Nanobody design against a Micrococcales HicA family toxin

The binder covers a surface of the type II toxin-antitoxin system HicA family toxin from Micrococcales where a helix lies beside strands and their neighboring loops. The binder is a 124-residue nanobody (VHH). All structures and binding outcomes here are computed, not measured.

Target sequence: MKEAKRGEVEKFLREQGYSVASDKGDHTKWSKPGARSIPLPRHNRISPGVLRSIEKVIGHLPEEWK

Starting nanobody: QVQLVESGGSLVQPGGSLRLSCAASGRTSDIASMGWFRQAPGKEREFVAAIYFNYGSINYADSAKGRFTLSRDNTKNTVYLQMNSLKPDDTAVYYCAASEFDIRSTDPEFYDYWGQGTQVTVSS

The two are predicted to dock like this:
């Protein structure tokens, strides 16, 4: 699992049907009806740990991050 | 599957101290943070303190700063909340919580696992 640019992760979340529900504190909350929300840190690069957490919720990630 | 077991809640006088413990068991390798929330009667559950393992940092709510100290036993997946100078306003059920999300959050929605709670009562 590699780190990814925040913009690439945001694009992936939008493609999966998520949208920004709130943007405060240390992270942005991304939500999708009927699905668990995903917290995205404000950093420009998203760590492998955060990406793994997203994969657990969505069930997959782009192969290029793996 | 992660299980959290709190202990240490008690009745104490104002100005007193308590130490809460929370032991995590089960599939604990996926836990990225552990912390404490509290809920007083008629109020929403509020953040108290959390330790974020990968960030190497601890966050405290303003109400806890200077009085409470969060620490971790690196060998036991156990966190402790040392509460000093307790006030009646600290009376609440204290919940241990753990998250698999590798982020620094104070939002209870992003905590995956919760203990049963331990009652802390500060009575004059």

Numbering is sequential along each chain and follows no antibody scheme. At the start, the binder's CDR3 spans the target's loop residues D26, H27 and R36, strand residues K29, I38 and P39, and helix residues G49, S53 and K56. D30 of CDR1 also forms a salt bridge with K56. Each variant mutates the working design, meaning the best nanobody so far.

1. D102→W and F110→L change two CDR3 residues: D102 rests against the target's G49, and F110 against its H27, K29, S37, I38 and P39. Relative to the working design, the pair is predicted to make the nanobody a poorer binder. No reliable pose emerges, and both are dropped. Tryptophan may crowd the helix, or leucine may cover the strands less well than a ring.

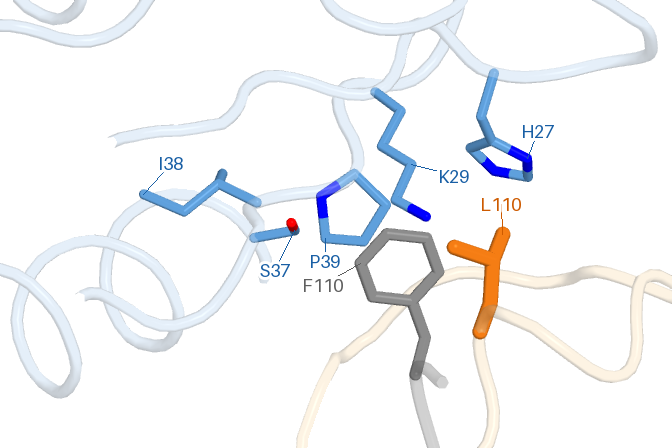
F110→L beside target H27, K29, S37, I38 and P39, with the old side chain gray, the new one orange and target residues blue. The close-ups each come from a single predicted structure, whose polar contacts are dashed; the text follows the consensus of the predictions, so the two can differ.

2. I103→R replaces a CDR3 side chain lying against the target's H27, P39 and P41. It would seem that this leaves predicted affinity far lower, so isoleucine stays. The complex cannot be modelled with confidence. A likely reason is that a patch of rings offers little compensation for burying a charge.

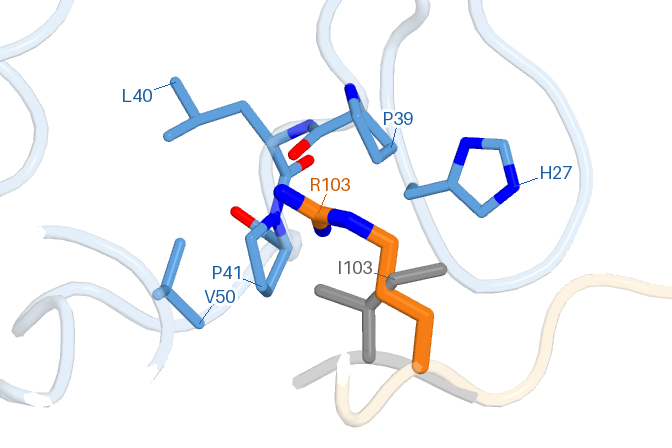
I103→R laid onto the earlier design's pose, with target H27, P39, L40, P41 and V50.

3. D107→N alters a CDR3 aspartate that forms a salt bridge with the target's K29. In summary, the prediction is a setback, and D107 stays. The variant's pose is uncertain, but since asparagine is nearly the same size, the missing charge is a plausible cause.

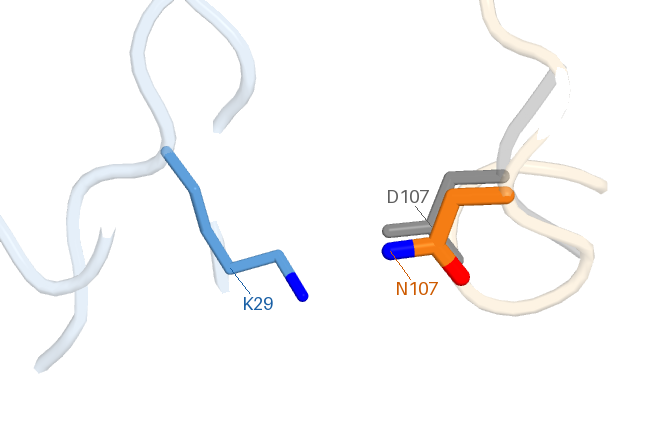
D107→N laid onto the earlier design's pose, with target K29.

4. S105→T adds a methyl group to a CDR3 residue hydrogen-bonded to the target's H27. Taken on its own, it appears to favor modelled binding, and it enters the working design. Threonine keeps the bond. The backbone hydrogen bond to target S53 passes from binder E100 to D102, and binder R104 loses its packing and salt bridge with target D26. The loop may settle differently, but these contacts do not explain the gain.

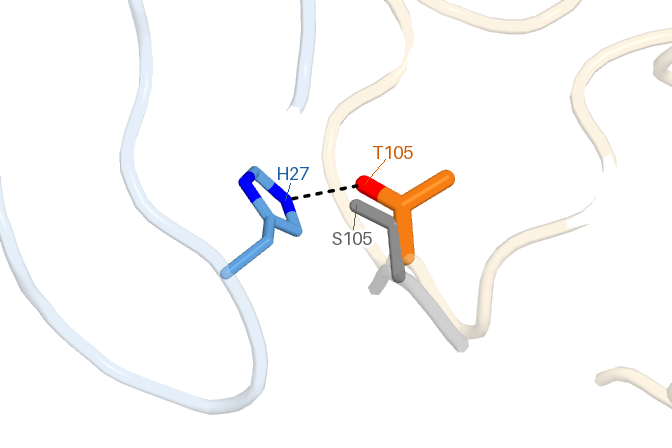
S105→T beside target H27.

5. E109→R and F110→L change neighbors in CDR3. E109 has a salt bridge to the target's K29 and a hydrogen bond to its S37, while F110 covers the patch around P39. For this variant, we'd expect binding to be much weaker than the working design's, and neither mutation is kept. There is no dependable pose. Arginine could repel K29, though its effect cannot be separated from leucine's.

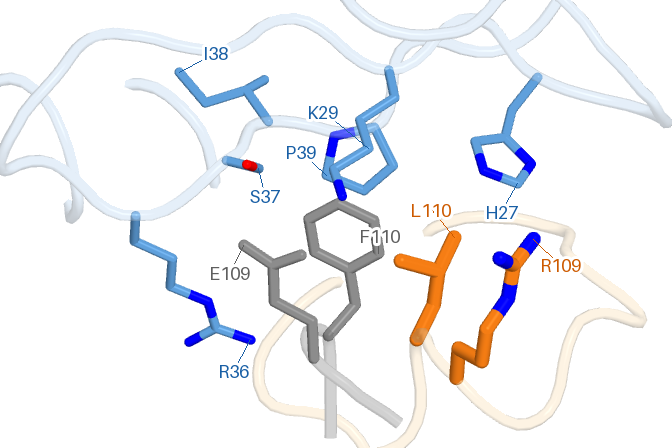
E109→R and F110→L with target H27, K29 and R36 through P39.

6. T105→S restores serine opposite the target's H27, and F110→Y adds a hydroxyl to the ring lying on its H27, K29 and S37 through P39. Together they make a far poorer predicted binder, with no trustworthy pose, and are discarded. The reversal gives up the earlier gain, but the size of the loss suggests that the hydroxyl also fits badly.

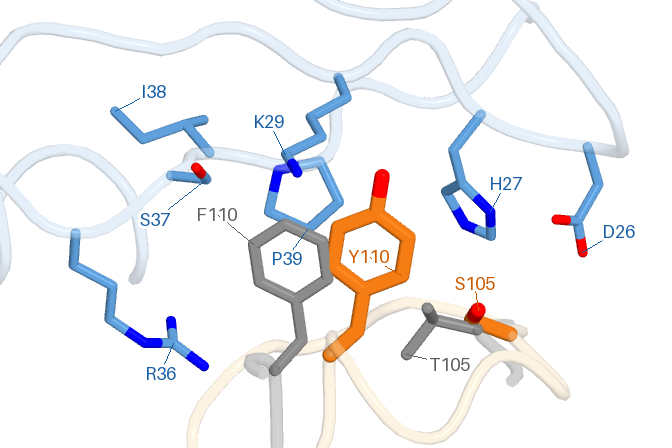
T105→S and F110→Y with target D26, H27, K29 and R36 through P39.

7. S99→L changes a CDR3 residue with no steady target contact, and R104→E reverses the charge of one that grazes the target's D26 and H27. The pair would seem to leave computed affinity higher, and both are carried forward. L99 just reaches target R36, while E104 remains peripheral. Binder F101 gains packing against I38 and I54, and F110 gains a backbone hydrogen bond to R36. Binder I103, T105 and D107 lose their respective interactions with P41, H27 and K29. Closer seating of F101 may outweigh those losses, but neither mutation can be credited alone.

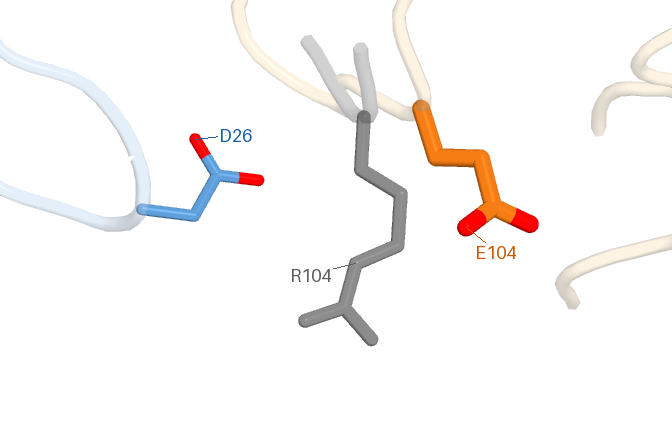
R104→E beside target D26.

8. D30→I replaces a CDR1 residue that now only brushes the target's K56. It comes with F110→L, where the ring lies against target K29 and P39 and a backbone hydrogen bond reaches R36. The predicted result is a setback, and both are dropped. I30 makes no stable contact, L110 lies against H27 and P39 without the R36 bond, and binder E109 loses its salt bridge to K29. The ring may help position that lysine, although D30→I could share the blame.

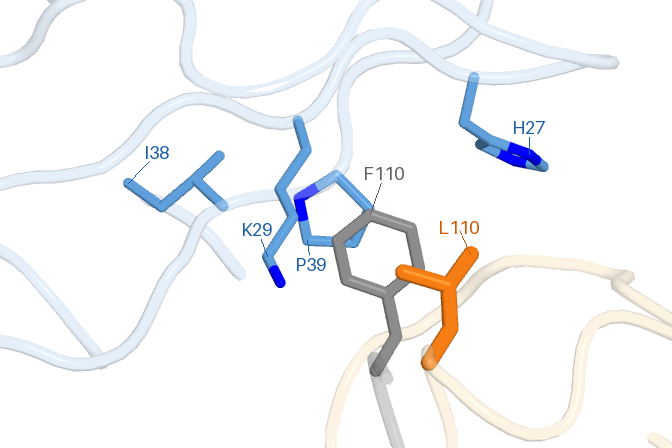
F110→L with target H27, K29, I38 and P39.

9. F101→Y adds a hydroxyl to the CDR3 ring seated among the target's R36, I38, P39, S53, I54 and V57. By itself, it appears to disfavor binding in the model, so F101 stays. Tyrosine reaches V50 and hydrogen-bonds to the backbone of P39, but no longer packs against R36. The new bond probably does not repay the cost of stripping water from a hydroxyl in this largely nonpolar pocket.

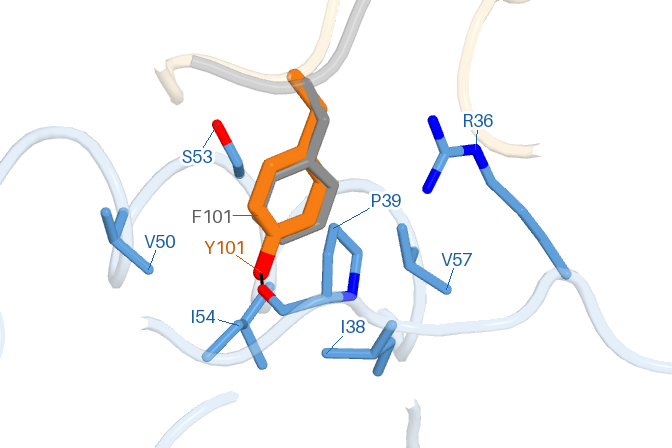
F101→Y among target R36, I38, P39, V50, S53, I54 and V57.

10. T105→A trims a CDR3 residue that now lightly touches the target's D26 and H27. We'd expect binding on par with that of the working design, which keeps T105. Alanine still grazes H27, and binder I103 regains contact with target P41. With its hydrogen bond already gone, threonine apparently contributes little in this setting.

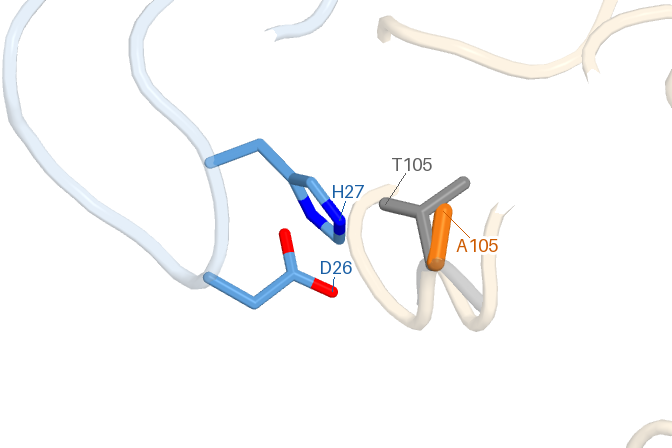
T105→A beside target D26 and H27.

11. A32→L enlarges a CDR1 residue with no consistent target contact, and E104→R restores arginine at the fringe of the target's D26 and H27. Relative to the working design, the pair makes a far better predicted binder, and both are adopted. L32 just reaches target S53, and R104 makes the same glancing contacts as glutamate. A larger residue at 32 may fill space beside the helix, but the mutations are not separated, and such slight contacts do not explain so large a gain.

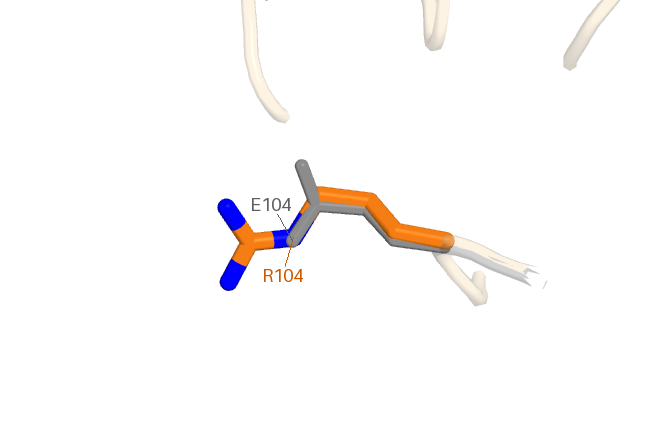
E104→R, with no target residue close enough to be drawn.

12. I103→M puts a longer, unbranched side chain where isoleucine meets the target's H27 and P39. It would seem to leave predicted affinity much lower, and I103 stays. Methionine keeps those contacts and adds L40, P41 and V50, while binder F101 also reaches V50. The wider contact does not account for the loss; perhaps the stiffer, branched isoleucine holds the loop in shape at less cost.

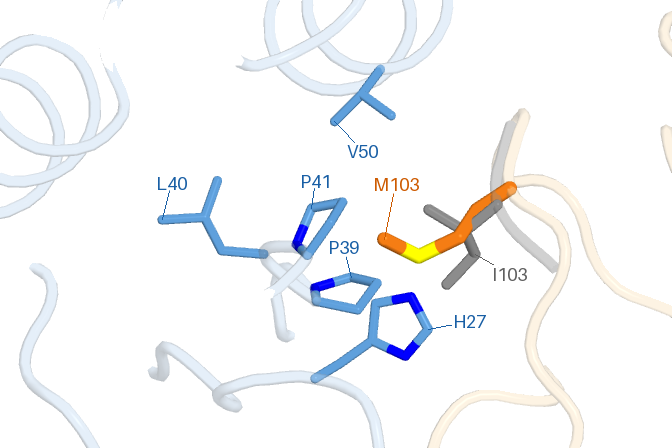
I103→M with target H27, P39, L40, P41 and V50.

13. L32→A shortens the CDR1 residue grazing the target's S53, and Y55→R replaces a CDR2 ring that skims its S47 and V50. In sum, the prediction is a large setback, and neither is kept. Neither new residue holds a target contact, although binder I103 again meets P41. Lost support along the helix or the added positive charge could be responsible.

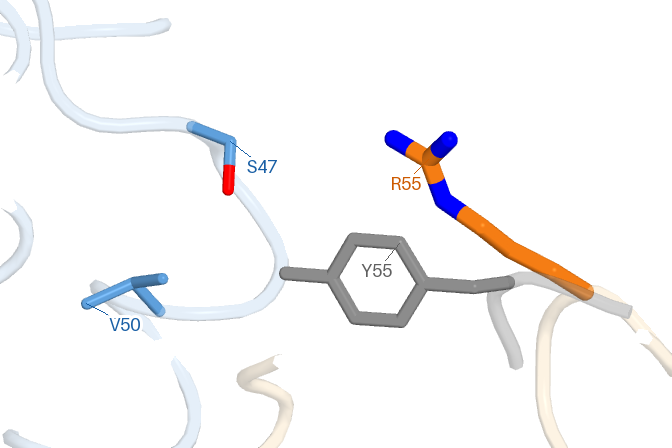
Y55→R with target S47 and V50.

14. F101→D replaces the ring between the target's strand and helix, and D112→Y replaces the CDR3 salt-bridge partner of its R36. Taken together, they appear to strongly disfavor modelled binding, and both are rejected. No convincing pose is found. Placing a charge in a nonpolar pocket and removing a salt bridge are both plausible causes.

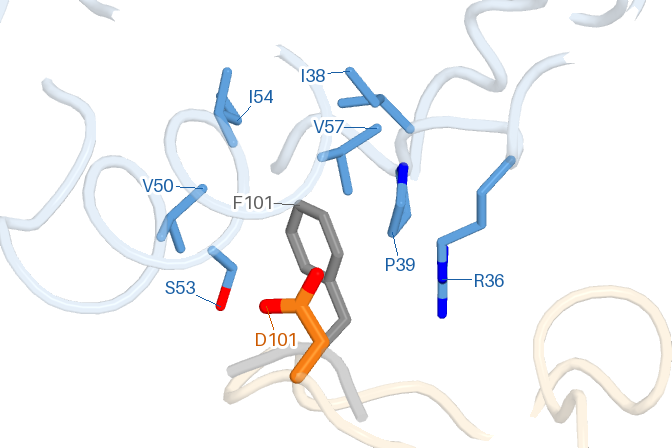
F101→D laid onto the earlier design's pose, with target R36, I38, P39, V50, S53, I54 and V57.

15. L32→D and T105→S change residues in light contact with the target, the first at S53 and the second at D26 and H27. For this variant, we'd expect binding to match the working design's, so L32 and T105 remain. D32 still brushes S53, and S105 hydrogen-bonds to D26. Position 32 may not need to be hydrophobic, unless the new bond offsets a loss there.

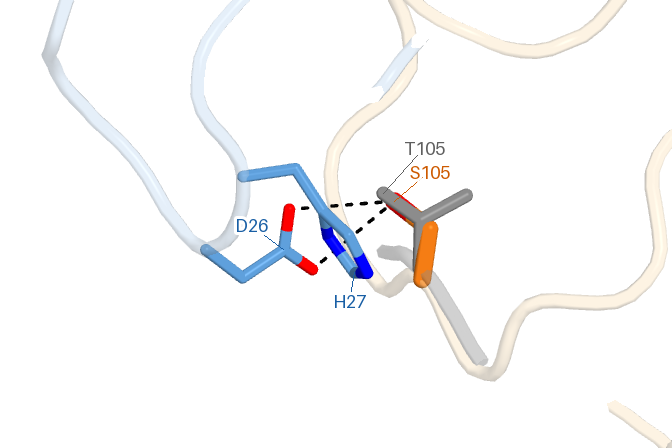
T105→S beside target D26 and H27.

16. S57→T changes a CDR2 residue with no lasting target contact, and R104→I removes the charge near the target's D26 and H27. The pair is predicted to make an equivalent binder, and the working design stands. T57 remains off the interface and I104 makes only glancing contact, which suggests that both positions are tolerant.

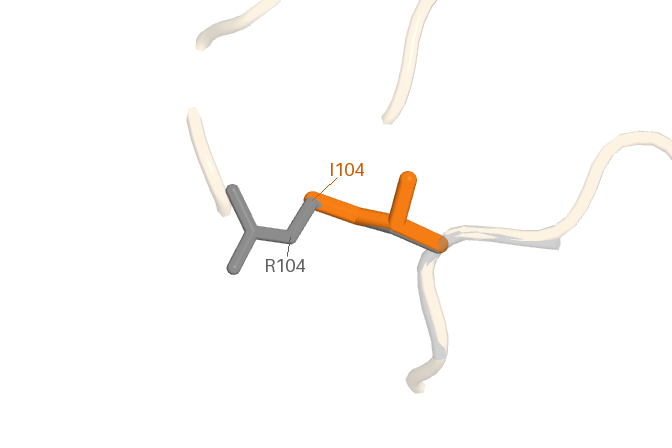
R104→I, with no target residue close enough to be drawn.

The best design overall is variant 11, which differs from the start by A32→L, S99→L and S105→T. It is predicted to bind far better than the starting nanobody, and its interface is modelled with confidence.

Final nanobody: QVQLVESGGSLVQPGGSLRLSCAASGRTSDILSMGWFRQAPGKEREFVAAIYFNYGSINYADSAKGRFTLSRDNTKNTVYLQMNSLKPDDTAVYYCAALEFDIRTTDPEFYDYWGQGTQVTVSS

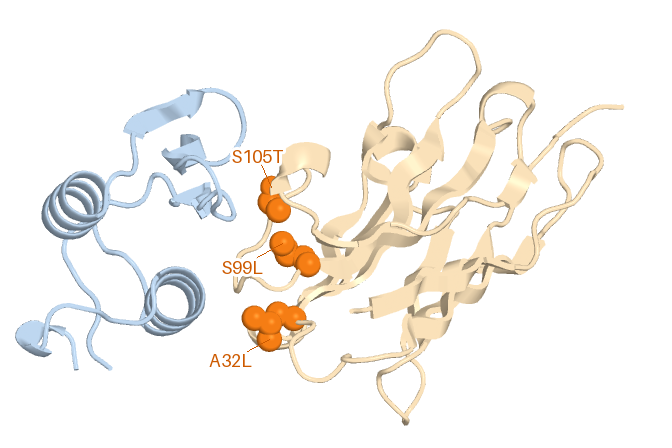
The whole final complex, with the target pale blue, the binder pale orange and side chains that differ from the start as orange spheres.

The predictions favor a CDR3 that sets three hydrophobic side chains around the target's P39. Phenylalanine suits position 101, between strand and helix; isoleucine suits 103, against H27; and phenylalanine suits 110, against H27 and K29. Around this core, acidic binder residues meet basic target ones: D30 pairs with K56, E109 with K29 and D112 with R36, though none was mutated alone. Binder D102 lies against G49 and makes a backbone hydrogen bond to S53.

The predicted gains come from the rim. They support keeping L99 and a residue larger than alanine at 32, though neither is tested as a single mutation, while 104 and 105 appear tolerant in the final setting. The predictions argue against charges in the core, hydroxyls on its rings, methionine at 103 and, less certainly, leucine at 110 or loss of the surrounding acids or Y55. Extra contacts alone are a poor reason to change a core residue on this surface.